# Mutating a nanobody against a SirA-like protein

The target is a SirA-like protein from Clostridia: MSQYKLDIRGEINLSDYSNISDYIELIDFNDSFTVVFDKVNDEDINIICSLLQEKNCSIYSKTKDNGKVYLSVIREA

The starting nanobody, numbered sequentially along its chain: QVQLVESGGGLVQAGGSLRLSCAASGSLSSDDRMGWYRQAPGKQRELVAAIVHYHLILYADSVKGRFTLSRDNAKNTVYLQMNSLKPEDTAVYYCNVRSEGDYWGQGTQVTVSS

Predicted complex (target, then binder):
Amino acid sequence: MSQYKLDIRGEINLSDYSNISDYIELIDFNDSFTVVFDKVNDEDINIICSLLQEKNCSIYSKTKDNGKVYLSVIREA
Amino acid sequence: QVQLVESGGGLVQAGGSLRLSCAASGSLSSDDRMGWYRQAPGKQRELVAAIVHYHLILYADSVKGRFTLSRDNAKNTVYLQMNSLKPEDTAVYYCNVRSEGDYWGQGTQVTVSS
């Protein structure tokens, strides 16, 4: 069982999507993890949320605290 | 071909701080993942933190808020700032670079006494 926090900050480029996908592969199926966006625009956050869903991840919480956006995510089998 | 040079381990009291460094040489891109794993006696090696570029950072939940990973891309060096150290952080810490393959340092011992 692994639990991780993925910090994403600033501008998102095309190679970032492949790297985020690689990070998701480190998470065991049915395990949860947190994604934290710091200084990331809403359009990029939405695109990354779509990537998570395409990778069979369910986002079950989205909160905002101190200008950061927090996602609680579970990797589905 | 990537060569790794680790430094910064040692003995420290609980609540103290250490800063690990890992300098990589050879063919390396800022897109290559750099990070730290640790292995305590009788346990499997576990990921502590990893970074790609300067803005995609993955932390094990057990170290979040206490450890900070940063990267100097000009020097191909990662730093692990370890604060509020606990005896359970005692382990051999290994630098890792993932590029066309996985490269590992020799490991540096971190011992946290109570």

All structures and binding outcomes here are computer predictions, not measurements.

## Round 1: I57N

Binder I57, in CDR2, makes a backbone-to-backbone hydrogen bond with target D7. The mutation is predicted to impair binding severely, and the complex cannot be modelled reliably. Asparagine has the same backbone groups but favors extended strands less than isoleucine does, which may weaken the pairing.

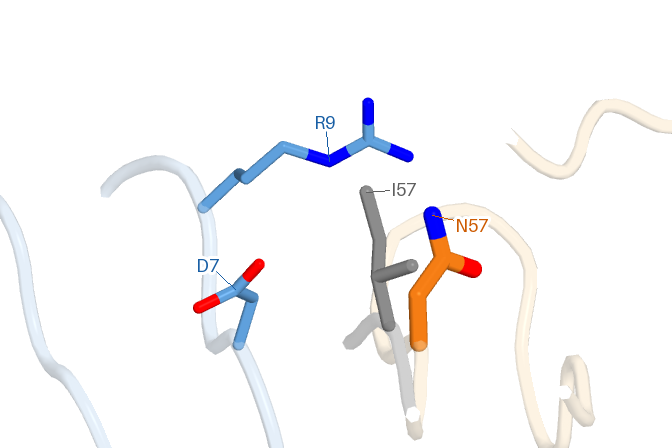
I57N near target D7 and R9, with the old side chain gray, the new one orange and target residues blue. The close-ups each come from a single predicted structure, whose polar contacts are dashed; the description keeps to bonds found in a majority of the models.

## Round 2: D31S + L56P + L58Y

Binder D31, in CDR1, grazes target S15 and N19. In CDR2, L56 rests against target I8, D16 and I20 and hydrogen-bonds to Y23 through its backbone, while L58 lies against target Y4, L6 and Y23.

Predicted binding falls sharply, leaving no dependable structure. Proline removes a backbone NH and tyrosine adds bulk, so either could be responsible. The starting design remains the baseline.

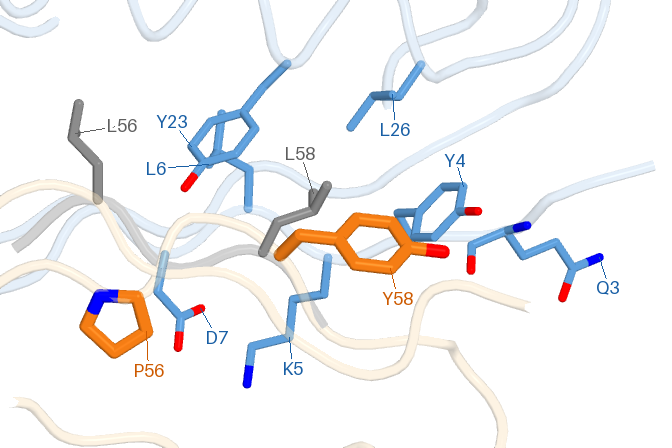
L56P + L58Y overlaid on the earlier pose, near target Y4, L6, D7 and Y23.

## Round 3: L58S

This time the binder leucine touching target Y4, L6 and Y23 changes alone. The model predicts much weaker binding and finds no convincing placement. Serine is small and polar, so it probably leaves this hydrophobic patch uncovered.

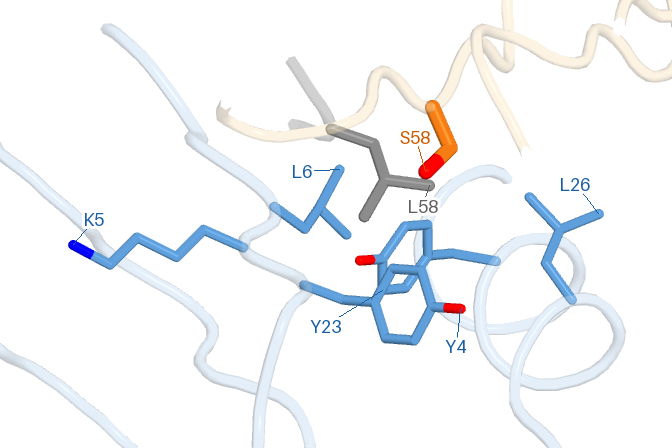
L58S with target Y4, L6, Y23 and L26.

## Round 4: A50R + L56I + Y59L

The backbone of binder A50 hydrogen-bonds to target Y23, and L56 contacts target I8, D16, I20 and Y23. Binder Y59 pairs its backbone with target K5 and leans on D7.

Together the mutations are predicted to impair binding greatly, with no trustworthy pose. A long, charged arginine may sit poorly beside the target's tyrosine, but the three effects cannot be separated.

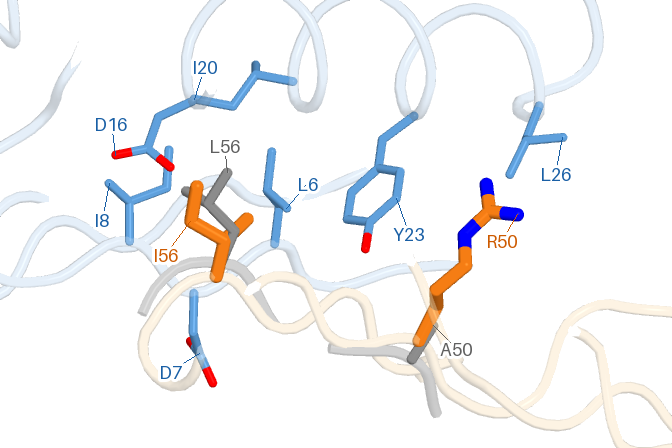
L56I + A50R with target I8, D16, I20 and Y23.

## Round 5: A50G + I57L + L58R

Binder A50 and I57 make backbone hydrogen bonds to target Y23 and D7 respectively, and L58 covers target Y4, L6 and Y23. A large loss of binding is predicted, and the arrangement of the complex is uncertain. Placing a charge on a hydrophobic patch is one plausible cause.

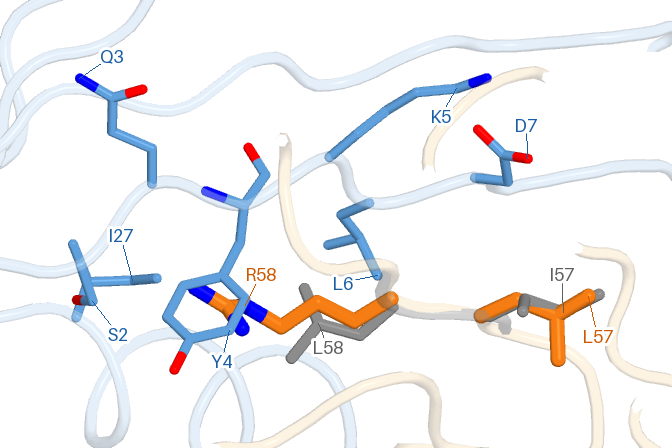
L58R + I57L overlaid on the earlier pose, near target Y4, K5, L6 and D7.

## Round 6: Y59T

Binder Y59 pairs with the backbone of target K5 and touches D7. Threonine is predicted to improve binding greatly, and this design becomes the baseline.

T59 keeps the K5 hydrogen bond and gives up the D7 contact. Elsewhere, binder A50 now rests against target Y23, and framework residues A60 and D61 settle against target Y4. A compact, strand-favoring side chain may let this whole stretch sit closer to the target.

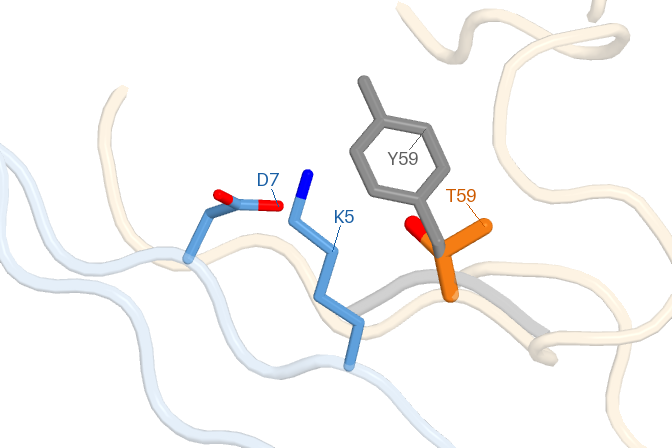
Y59T with target K5 and D7.

## Round 7: A50W + I51D + T59H

Binder A50 and I51 both hydrogen-bond to target Y23 through their backbones, with A50 also touching it, and T59 pairs with target K5. Modelled binding is far weaker than the baseline's.

H59 keeps the K5 bond, but W50 contacts target N19 instead of Y23, and D51 makes no lasting contact. Binder R33 leaves target Y23 for a hydrogen bond to N19 and a salt bridge with D22. Binder L56 gains contact with target N19 as V52 loses it, and H55 no longer rests on target R9. The new polar contacts apparently fail to offset the disruption around Y23.

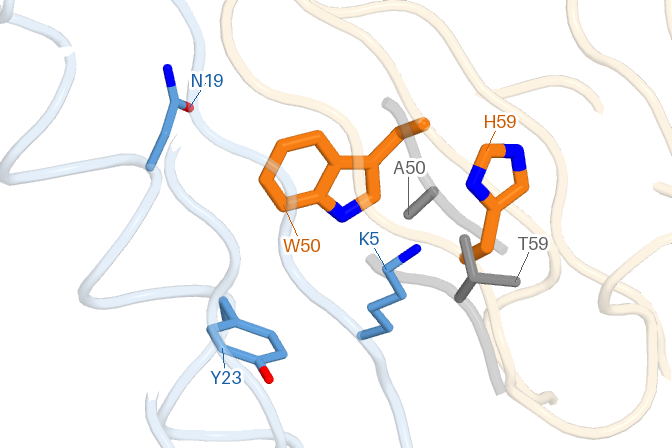
T59H + A50W with target K5, N19 and Y23.

## Round 8: A50G + H55L + L58Y

Binder H55 touches and hydrogen-bonds to both target R9 and D16, while A50 and L58 share target Y23. The set is predicted to impair binding heavily and yields no reliable complex. Leucine cannot make histidine's side-chain hydrogen bonds, though the other two mutations could matter as much.

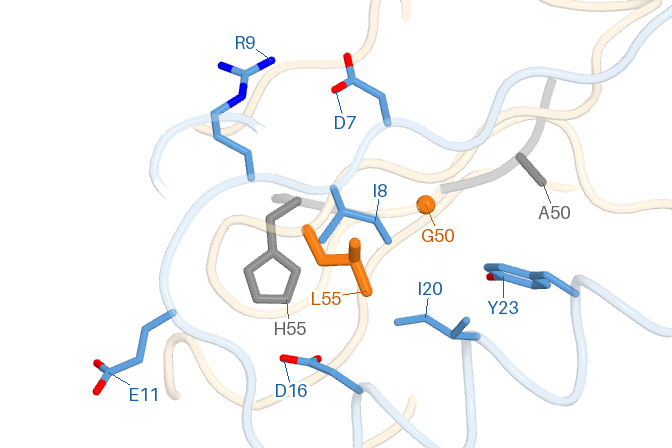
H55L + A50G with target R9, D16 and Y23.

## Round 9: Y54L + I57F + L58F

Binder Y54 only brushes target R9, I57 pairs with target D7, and L58 sits against target Y4, L6 and Y23. Predicted binding drops steeply, and no pose is credible. Phenylalanine keeps position 58 hydrophobic, but its ring may be the wrong shape, and its effect is not isolated.

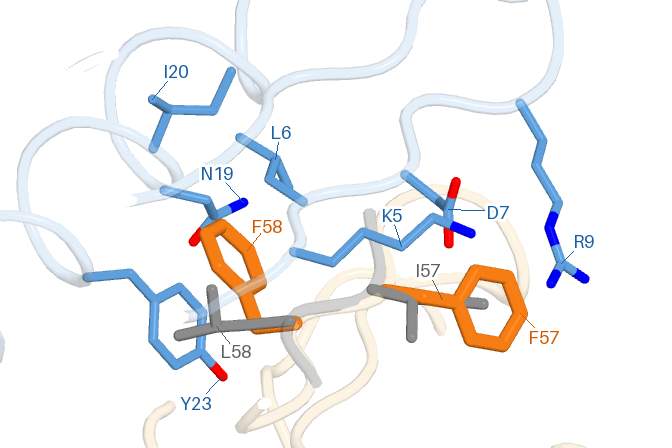
L58F + I57F with target L6, D7, R9 and Y23.

## Round 10: I57N

Binder I57, still paired with target D7, now becomes asparagine in the presence of T59. As in round 1, the mutation is predicted to impair binding strongly.

This time a structure emerges. N57 keeps the D7 bond and binder R98, in CDR3, gains a salt bridge with target D22, but binder A50 loses its hydrogen bond to target Y23. These changes do not clearly explain so large a loss.

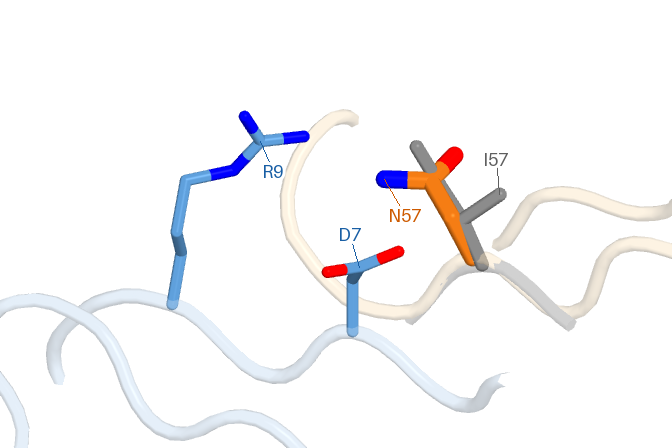
I57N with target D7 and R9.

## Round 11: L56F

Binder L56 fits against target I8, D16 and I20, with its backbone bonded to Y23. Phenylalanine brings a major predicted loss of binding and no well-defined complex. The space between the target's strand and helix probably cannot take the larger, rigid ring.

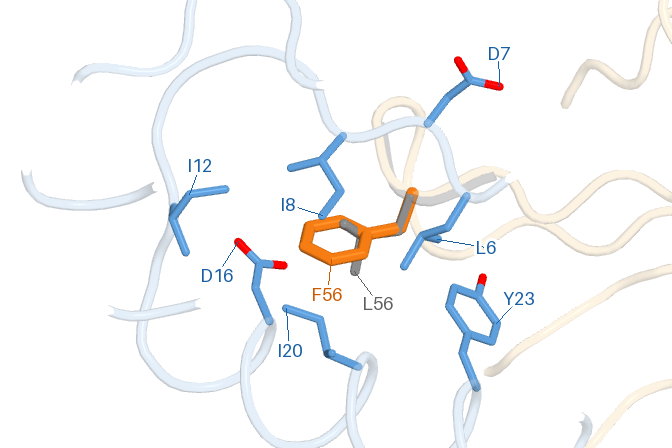
L56F with target I8, D16, I20 and Y23.

## Round 12: D31I + L56G + L58K

Binder D31 lies just within reach of target S15 and N19, while L56 and L58 cover target residues including L6, I8, I20 and Y23. Binding is predicted to suffer badly, with no reliable pose. Replacing both leucines likely removes much of the hydrophobic core of the interface.

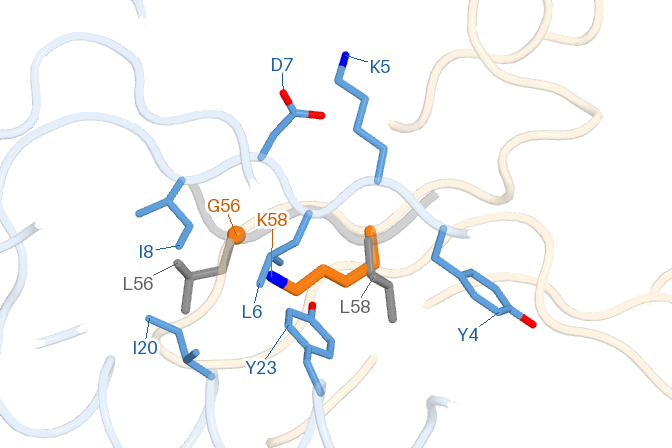
L58K + L56G overlaid on the earlier pose, near target L6, I8, I20 and Y23.

## Round 13: A50L + H53E + I57K

Binder A50 touches and hydrogen-bonds to target Y23, H53 skims target D16, and I57 pairs with target D7. The combination is predicted to improve binding clearly and becomes the baseline, carrying T59 with it.

L50 lies against target Y23 without the backbone bond, E53 has no persistent contact, and K57 keeps the D7 pairing. Leucine may cover the tyrosine better, and lysine may suit the acidic D7 nearby, but no mutation can be credited alone. Binder R98 also forms a salt bridge with target D22, which round 10 suggests is not enough by itself.

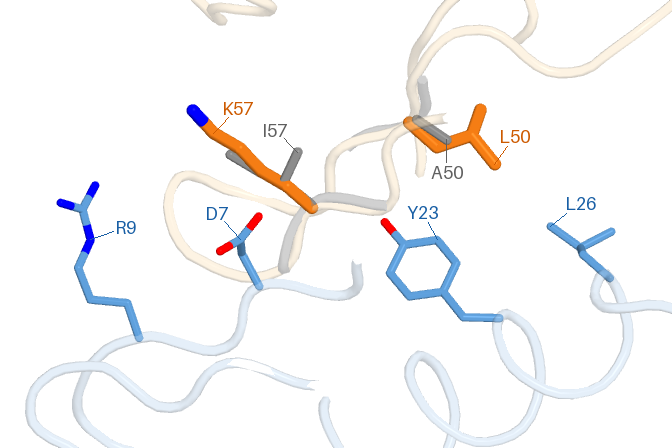
I57K + A50L with target D7, R9, Y23 and L26.

## Round 14: L50Y + V52Y + L58Y

All three binder residues meet target Y23, V52 through a backbone hydrogen bond. V52 also touches target N19, and L58 touches target L6. The tyrosines are predicted to impair binding drastically, and the pose is unresolved. Three added rings probably overcrowd the area around Y23.

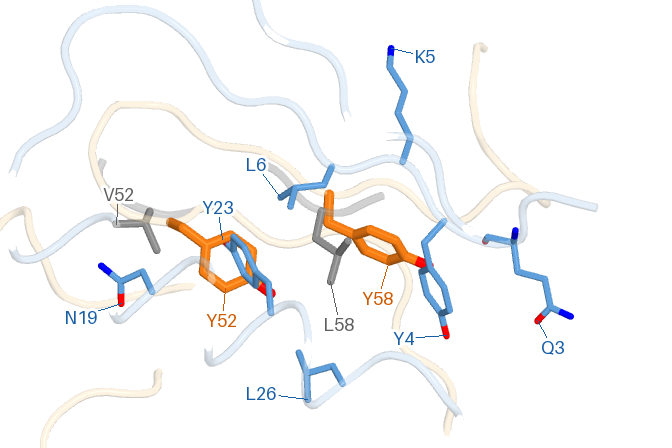
L58Y + V52Y overlaid on the earlier pose, near target L6, N19 and Y23.

## Round 15: L58N

In this baseline, binder L58 contacts target L6 and Y23. With asparagine, predicted binding is far poorer and no dependable complex forms. The two side chains are similar in size, so burying a polar amide is the likely problem.

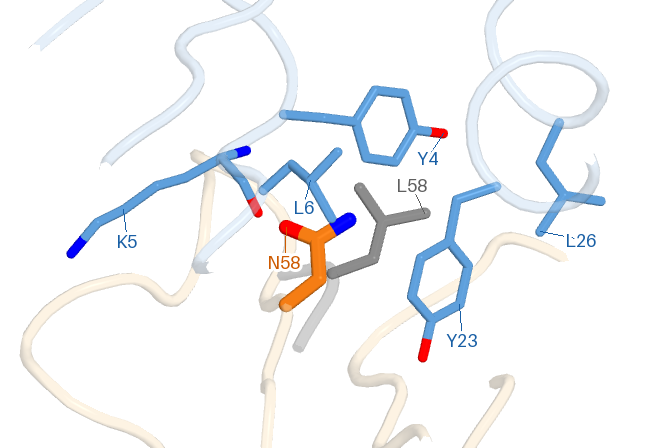
L58N overlaid on the earlier pose, near target Y4, L6 and Y23.

## Round 16: L58I

The binder leucine against target L6 and Y23 is exchanged for its isomer. Even this is predicted to impair binding substantially. I58 touches target Y4 and Y23 but loses L6. Isoleucine branches closer to the backbone, which suggests that shape matters here as well as hydrophobicity.

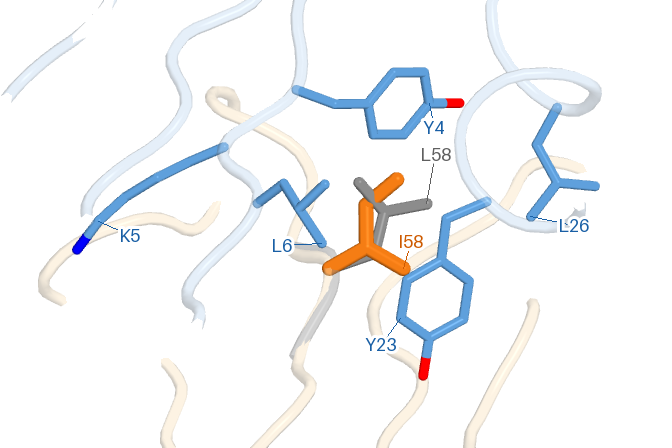
L58I with target Y4, L6 and Y23.

## Round 17: L50M + L56I + L58P

Binder L50 touches target Y23, L56 sits against target I8, D16 and I20, and L58 meets target L6 and Y23. The prediction is a large loss of binding, without a reliable structure. Proline could distort the paired strand, although the other mutations may contribute.

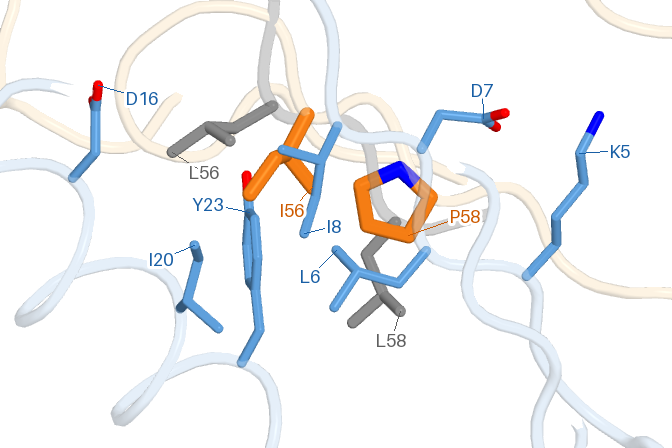
L56I + L58P overlaid on the earlier pose, near target L6, I8, I20 and Y23.

## The best design and what the target wants

The best design is that of round 13, carrying A50L + H53E + I57K + Y59T. It is predicted to bind far better than the start, with a confidently modelled interface.

Its sequence: QVQLVESGGGLVQAGGSLRLSCAASGSLSSDDRMGWYRQAPGKQRELVALIVEYHLKLTADSVKGRFTLSRDNAKNTVYLQMNSLKPEDTAVYYCNVRSEGDYWGQGTQVTVSS

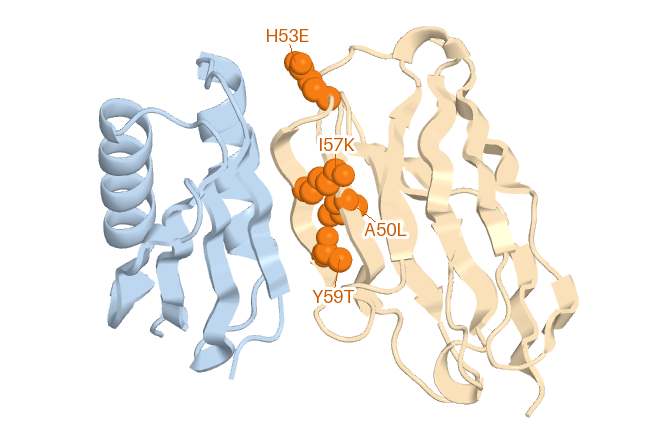
The final complex, with the target pale blue, the binder pale orange and the changed side chains as orange spheres.

The predictions favor a binder that runs alongside the target's strand, with binder H55, K57, T59 and D61 making backbone hydrogen bonds to target R9, D7, K5 and Q3 respectively. Side chains matter here too: threonine is strongly preferred to tyrosine at 59, and position 57 accepts isoleucine or, in combination, lysine, but fares poorly with asparagine.

They also favor leucine at binder 56, against target I8 and I20, and at 58, against target L6 and Y23. Every design replacing either has much weaker predicted binding, with single mutations showing this for phenylalanine at 56 and for serine, asparagine and isoleucine at 58.

Target Y23 is further surrounded by binder R33, L50 and V52, while binder H55 bonds to target D16 and R98 to target D22, though none of these is tested alone. Overall, the predictions favor keeping both leucines and the backbone pairing, and avoiding proline in the paired stretch, polar side chains at 58, and added aromatic bulk around target Y23.